Client: The target is a heavy metal-binding domain-containing protein from Pseudomonadota.

Target sequence: MNIITADTLPNNMRIKEIHGIIETTYPIEISKKGFIRGLVERNKNEHQEAYDNFVNSAKELGNGNTIYGVKISTAIGSFSNGTYLYITYYGTIATTEIIE

Starting binder: SEAVRGMSPKARALLAEAQAIAERLKKAAGEPPPVTIELEVDDDGDDEVVTQADFSTIRNAVLEVLPDIIPKSLTIFVKRRN

Modelled complex:
Amino acid sequence: MNIITADTLPNNMRIKEIHGIIETTYPIEISKKGFIRGLVERNKNEHQEAYDNFVNSAKELGNGNTIYGVKISTAIGSFSNGTYLYITYYGTIATTEIIE
Amino acid sequence: SEAVRGMSPKARALLAEAQAIAERLKKAAGEPPPVTIELEVDDDGDDEVVTQADFSTIRNAVLEVLPDIIPKSLTIFVKRRN
């Protein structure tokens, strides 16, 4: 799976087909008692978990070999069972090929 | 909401479909598994694009419908029909 953050592909790639747009939202539990601690220090590992979920979710759809135009956002959500950091990945799934 | 007022007709239709799917999942599931919502948009009409803001609106509407127990993850895929 090729992951490209740019909105356009490298010059040695072309799009054969655009399959659609995927968004994944991955909750990270901060505290069941509502306390928020160490958000800055925790972001590295939590972003990796959200990234892996994004890529794996795209692979499970069974379409394409590339995700491009990748965007990332975060938000904090409060629910009856705890406080969560939501990490959202967004991108366009396509089939691309290398141009020689 | 005011975000909905900025959506295209195609994006609003996708919002309504996503809300209906989330309502069915809410009724069917006792526990919140990982949730995937797959939507489809026609590719042979005008080039209306579902924007990142549209996706945010749809995601928030889905999360408001699901039970208090948070799903392990939420995936929304808007597939282009070829």
């Amino acid at each position: 799976m090729n992951i490209i953050t740019a909105d356009t592909l490298p010059n040695n790639m072309r799009i054969k087909e655009i399959h659609g747009i995927i968004e994944t939202t991955y909750p990270i539990e901060i505290s069941k008692k509502g306390f928020i601690r160490g958000l800055v220090e925790r972001n590295k590992n939590e972003h990796q978990e959200a990234y892996d979920n994004f890529v794996n979710s795209a692979k499970e759809l069974g379409n394409g070999n590339t995700i491009y135009g990748v965007k990332i956002s975060t938000a904090i959500g409060s629910f009856s069972n705890g406080t969560y950091l939501y990490i959202t990945y967004y991108g366009t799934i396509a089939t691309t090929e290398i141009i020689e | 909401s005011e975000a909905v007022r900025g959506m295209s007709p195609k994006a609003r239709a996708l919002l309504a479909e996503a809300q209906a799917i989330a309502e069915r999942l809410k009724k069917a599931a006792g526990e919140p598994p990982p949730v995937t919502i797959e939507l489809e948009v026609d590719d042979d009409g005008d080039d209306e694009v579902v924007t990142q803001a549209d996706f945010s609106t749809i995601r928030n509407a889905v999360l408001e419908v699901l039970p208090d127990i948070i799903p392990k993850s939420l995936t929304i895929f808007v597939k282009r029909r070829n």

Consultant: All the structures and changes in binding discussed here are predictions, not measurements.

Client: What do the binder mutations D47L and P67K do?

Consultant: Neither D47, in helix 3, nor P67, in a loop, has a steady target contact. The mutant ranks far higher and becomes the baseline. L47 rests on target G20 and I21, while K67 grazes target F79. Binder T36 and E38 now meet target L61, and binder T75 loses its hydrogen bond to target S57. Leucine probably suits that nonpolar patch better than aspartate, though neither mutation is isolated.

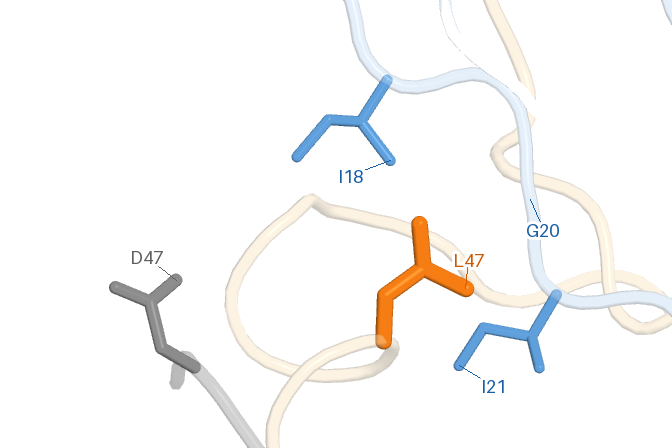
D47L by target I18, G20 and I21, with the old side chain gray, the new orange and the target blue. These views use one predicted model apiece and draw its polar contacts as dashes; the discussion ignores those that don't recur across predictions.

Client: What about L47F with F77L?

Consultant: L47 covers target G20 and I21; F77, on strand 2, nestles among target G20, I21, I22, L61, G62 and I93. Predicted binding is sharply reduced, with no reliable placement of the binder. Both replacements are hydrophobic, so shape probably matters too.

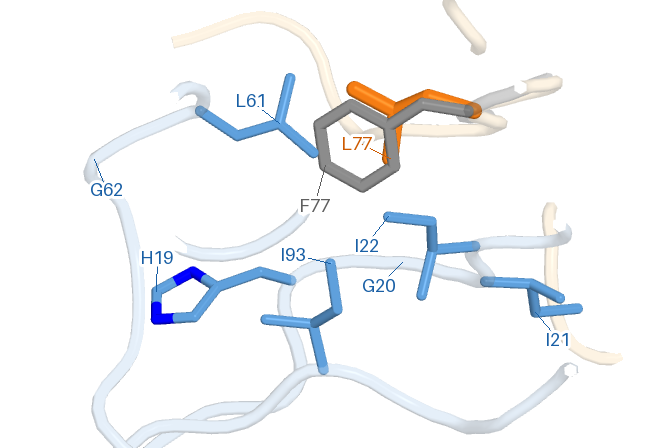
F77L among target I21, I22, L61 and I93.

Client: And S56A with R80E?

Consultant: S56, in helix 4, brushes target E23. R80, on strand 2, forms a salt bridge with target E17 and a backbone hydrogen bond with target H19. This mutant ranks far lower, and its docking is uncertain. A glutamate facing target E17 could be repelled.

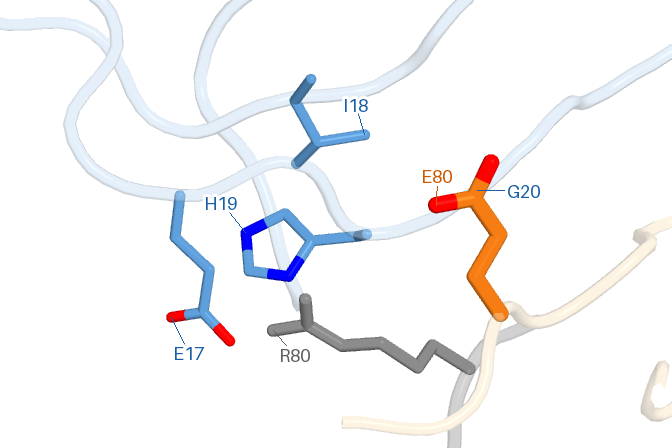
R80E near target E17 and H19.

Client: How do I76R and V78I fare?

Consultant: I76 and V78 pair strand 2 with the target, through backbone hydrogen bonds to its E23 and I21 respectively. Predicted affinity is much lower, and no convincing complex emerges. Those bonds need no particular side chain, so altered charge or bulk may disturb the strand indirectly.

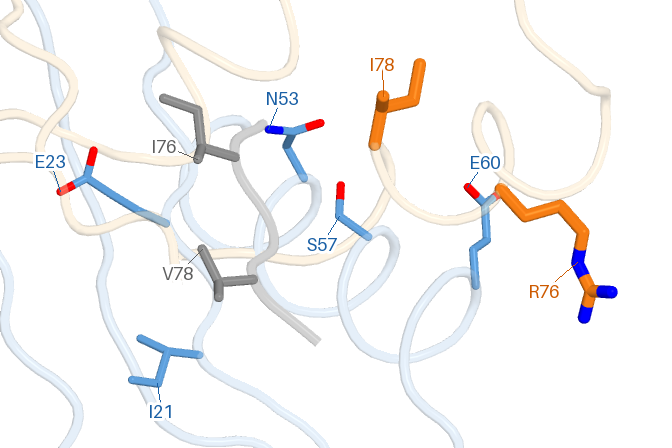
I76R and V78I on the earlier pose, near target I21, E23 and S57.

Client: What happens with E38K and R80K?

Consultant: E38, on strand 1, touches target L61, and R80 pairs with target E17. The combination is predicted to be strongly deleterious, leaving the contacts unresolved. Lysine may lack arginine's reach, or the charge reversal at 38 may be responsible.

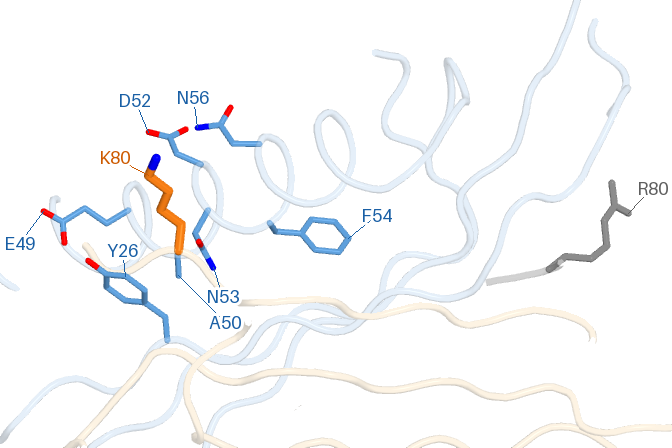
R80K overlaid on the earlier pose, with target Y26, E49, D52 and N53.

Client: And Q52V with I76Y?

Consultant: Q52, in helix 4, lies against target K71 and Y90; I76 bonds to the backbone of target E23. The mutant is far inferior by the score, with no dependable pose. Valine could be too short and unfavorable in a helix, or tyrosine too bulky.

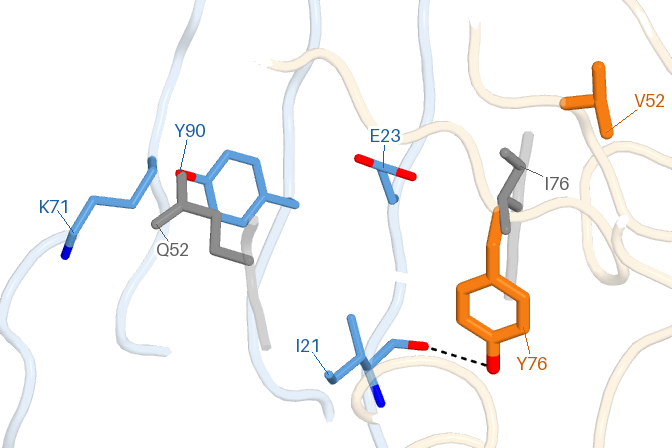
I76Y and Q52V with target I21, E23, K71 and Y90.

Client: What of Q52R with T75V?

Consultant: Q52 meets target K71 and Y90, and T75, on strand 2, meets target I22 and T24. Predicted binding is greatly reduced, and the arrangement is unclear. Arginine might repel target K71, while valine removes a possibly useful hydroxyl.

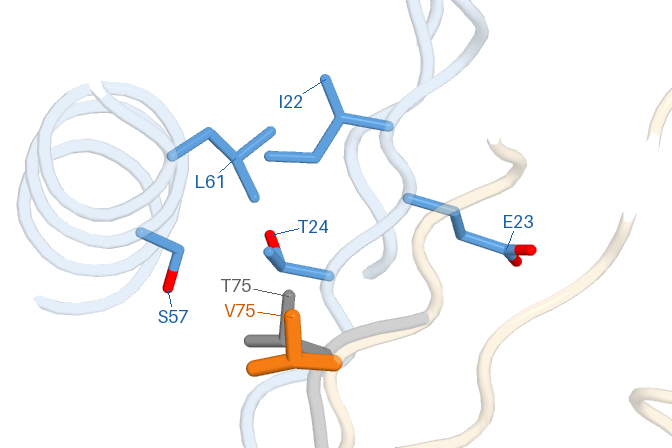
T75V beside target I22, T24 and S57.

Client: How about F55T and R80Q?

Consultant: F55, in helix 4, presses against target I21, E23 and Y90, while R80 engages target E17. This pair ranks far lower and has no trustworthy pose. Losing either the aromatic surface or the positive charge could explain it.

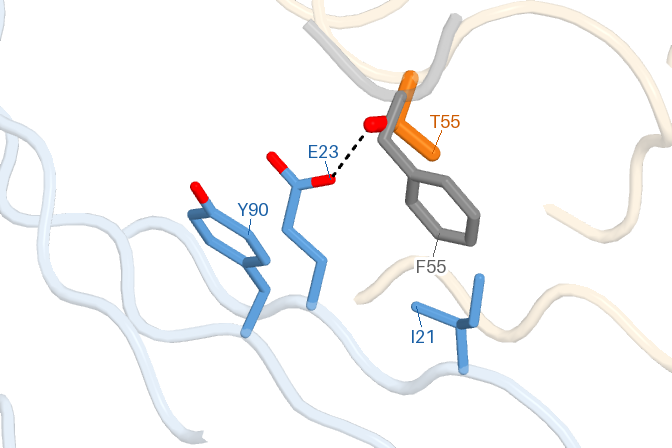
F55T by target I21, E23 and Y90.

Client: And E38F with L47V?

Consultant: E38 contacts target L61, and L47 contacts target G20 and I21. Predicted affinity is much lower, with no settled binding mode. Valine may fall short of its patch, or phenylalanine may crowd target L61.

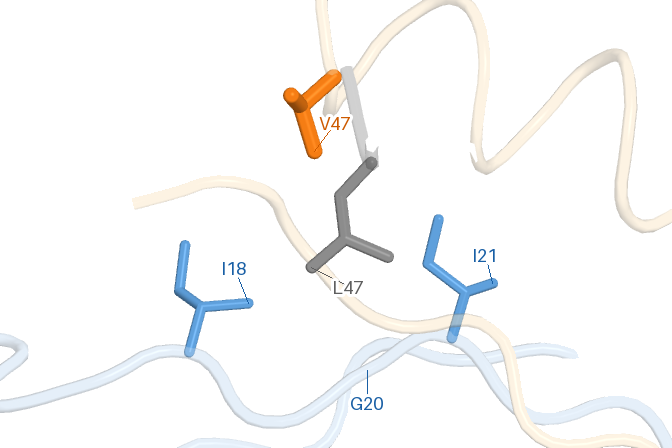
L47V on the earlier pose, near target I18, G20 and I21.

Client: What do F55Y and F77Y do?

Consultant: F55 lies on target I21, E23 and Y90; F77 occupies the hollow around target I22, L61 and I93. The mutant ranks far lower and cannot be placed reliably. Burying an added hydroxyl may be costly at either site.

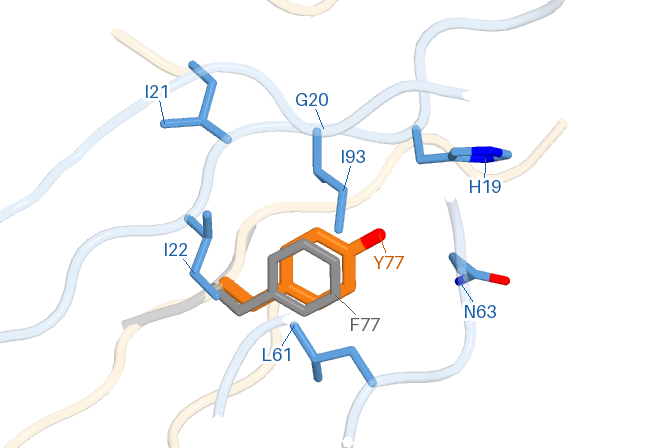
F77Y among target I22, L61, N63 and I93.

Client: And F77L with V78T?

Consultant: F77 fills that same hollow, and V78 bonds to the backbone of target I21. Together the mutations are predicted to be highly deleterious, with no credible pose. Both F77L mutants fare badly, hinting that the ring matters, though each carries another mutation.

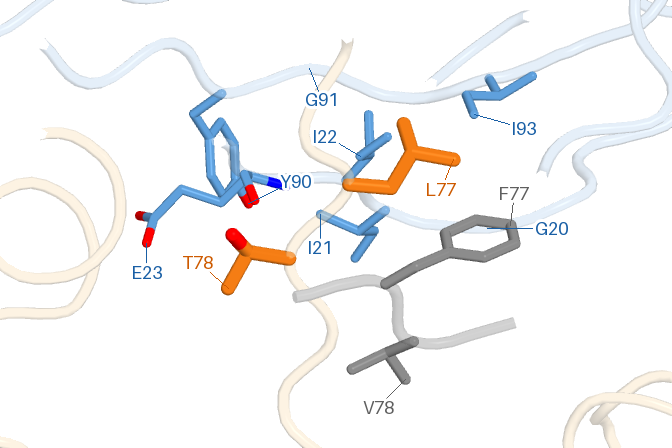
F77L and V78T on the earlier pose, by target I21, I22 and I93.

Client: What about G45D with I70P?

Consultant: G45, in helix 3, has no lasting target contact; loop residue I70 touches target P27, F79 and Y84. Predicted binding is improved, and both mutations join the baseline. D45 still lacks a steady partner, while P70 meets target F79, N81 and Y84. Proline may stiffen the loop against those aromatic rings, although an indirect contribution from D45 is possible.

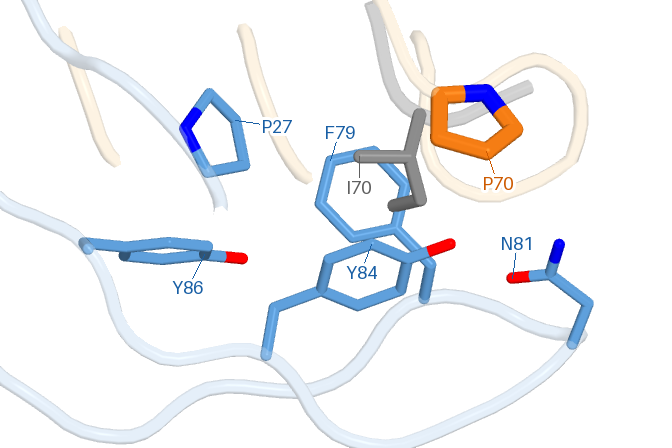
I70P near target P27, F79, N81 and Y84.

Client: How do L47R and K67D compare?

Consultant: L47 covers target G20 and I21; K67 now leans on target F79 and shares a backbone hydrogen bond with target S80. The mutant ranks lower. R47 keeps target I21 and hydrogen-bonds to target T92, while D67 keeps only the backbone bond. Binder R80 also loses its salt bridge to target E17. The new hydrogen bond apparently cannot offset these losses.

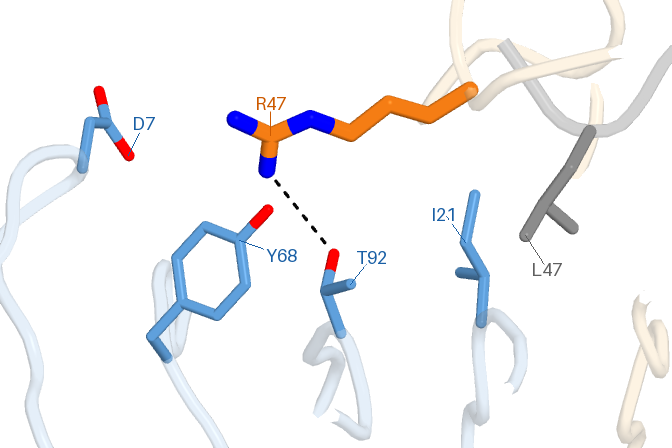
L47R with target D7, I21, Y68 and T92.

Client: And P71L with F77Y?

Consultant: Loop residue P71 rests on target F79, and F77 sits in its hydrophobic hollow. Predicted binding is essentially unchanged, so the baseline stays. Y77 keeps the same contacts, L71 skims target P27, and binder P70 leaves target F79 and Y84. Tyrosine thus seems tolerable at 77, casting suspicion on F55Y in the earlier double-tyrosine mutant, though the baselines differ.

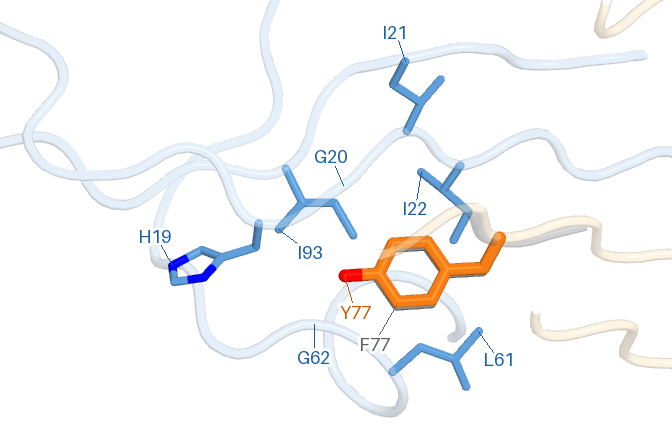
F77Y against target G20, I21, I22, L61 and I93.

Client: What comes of P34H with V50I?

Consultant: P34, on strand 1, has no steady target partner, and loop residue V50 only grazes target I21. The mutant is superior by the score and becomes the baseline. Neither position gains contacts, although binder D68 acquires a backbone hydrogen bond to target S80. The contacts at the mutated sites do not explain the gain.

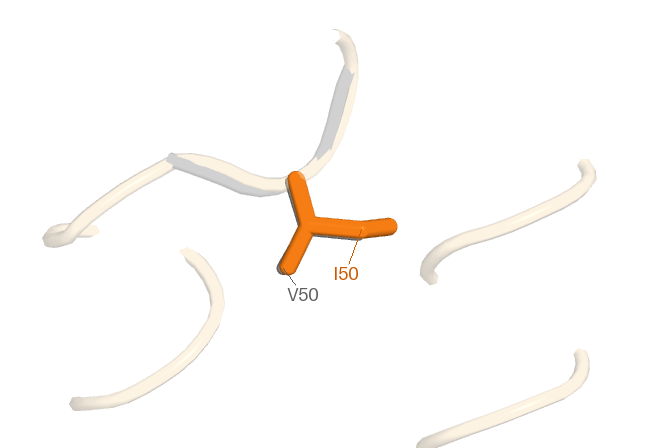
V50I, with no target residue close enough to draw.

Client: And L66Q with D68S?

Consultant: L66, in helix 4, brushes target F79; D68, in the following loop, bonds to target S80. The pair is predicted to be about neutral and is not kept. Q66 still brushes target F79, and S68 bonds backbone to backbone with target S80, suggesting that these side chains matter little.

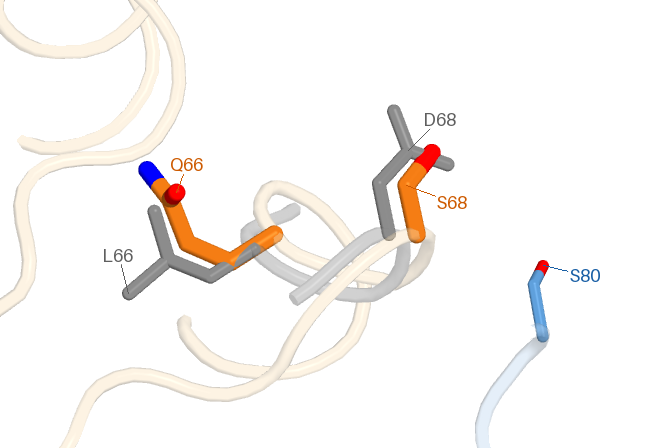
D68S and L66Q near target S80.

Client: What about P70E with V78D?

Consultant: P70 sits against target F79 and Y84, and V78 pairs with target I21. Predicted affinity is far lower, and the binder's position is uncertain. Both mutations bring negative charge toward hydrophobic surfaces, and aspartate is a poor strand former; either could contribute.

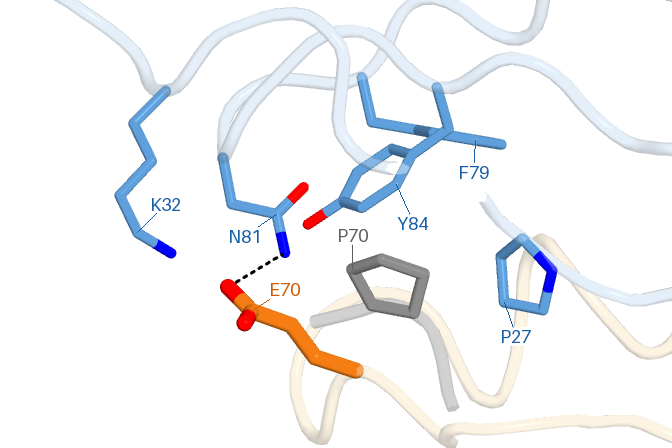
P70E by target P27, K32, F79 and Y84.

Client: And V78E with R80K?

Consultant: V78 bonds to target I21, and R80 holds target E17 and H19. This mutant ranks far lower. E78 keeps the backbone bond, adds another hydrogen bond to target I21 and lies against target G20 and I21, but K80 has no steady contact. Binder T36 and E38 leave target L61, binder L47 trades target G20 for I18, and binder R59 gains target T88. Losing the arginine's grip plausibly outweighs the additions. Every mutant replacing R80 fares badly, although none replaces it alone.

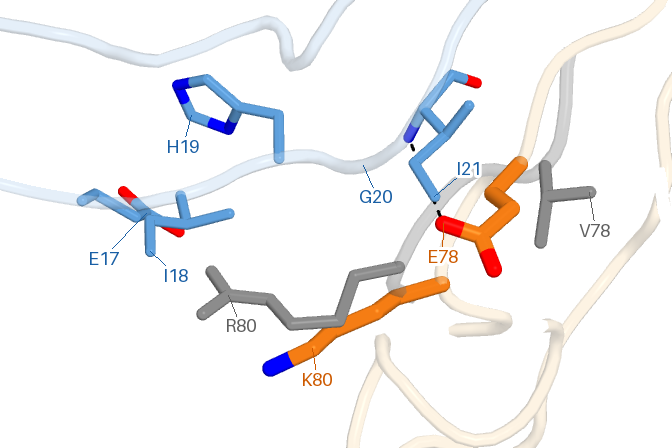
V78E and R80K along target E17, H19, G20 and I21.

Client: What do P33E and K79R do?

Consultant: Loop residue P33 has no regular target contact, and K79, on strand 2, lightly touches target H19 and G20. Predicted affinity is higher, and both mutations are kept. Their own contacts stay the same. Elsewhere, binder Q52 gains a backbone hydrogen bond to target Y90, binder F55 reaches target I22, and binder R59 reaches target T88, while binder D68 loses its backbone bond to target S80. Helix 4 may sit more snugly, but the link to these mutations is unclear.

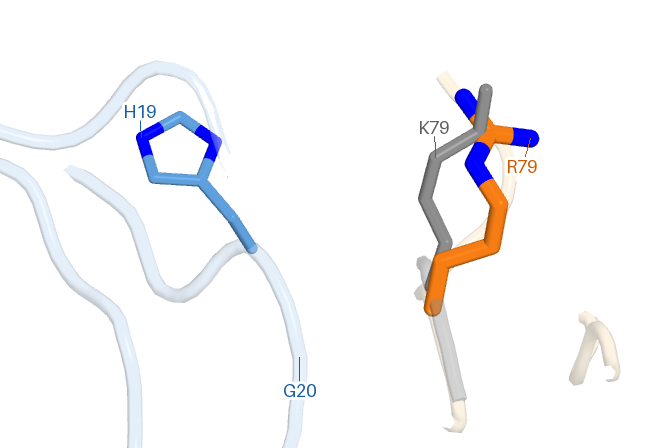
K79R beside target H19 and G20.

Client: Which design ranks highest overall?

Consultant: The one carrying P33E, P34H, G45D, D47L, V50I, P67K, I70P and K79R, which ranks far above the start and has a confidently predicted interface: SEAVRGMSPKARALLAEAQAIAERLKKAAGEPEHVTIELEVDDDDDLEVITQADFSTIRNAVLEVLKDIPPKSLTIFVRRRN

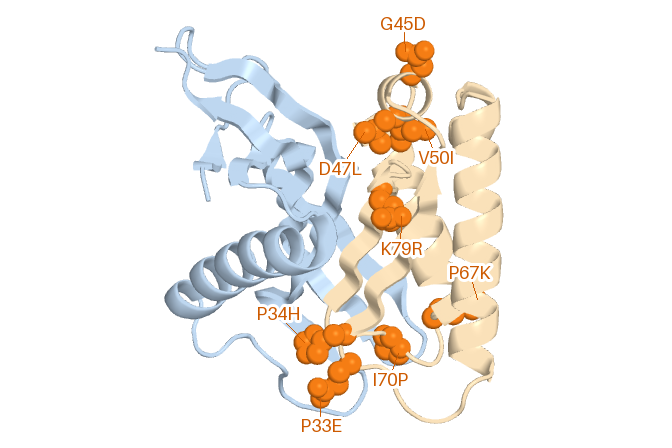
The final complex, with the target pale blue, the binder pale orange and the mutated side chains as orange spheres.

Client: What does this target want from a binder?

Consultant: The predictions favor a strand whose residues 74, 76, 78 and 80 pair with the backbone of target T25, E23, I21 and H19. Along it, they favor an aromatic ring at 77 for the hydrophobic hollow, arginine at 80 for target E17, and strand-forming isoleucine and valine at 76 and 78.

From the helices, they favor leucine at 47 over target G20 and I21, glutamine at 52 and phenylalanine at 55 against target Y90, and arginine at 59, never varied here, paired with target E23. In the loop, lysine at 67 and proline at 70 suit the surface around target F79.

They argue against charge at 47, acidic residues at 70, 78 or 80, and shrinking the rings at 55 or 77. Even conservative swaps such as R80K or F55Y look risky. Because the mutations come in pairs, each single-position preference remains an inference.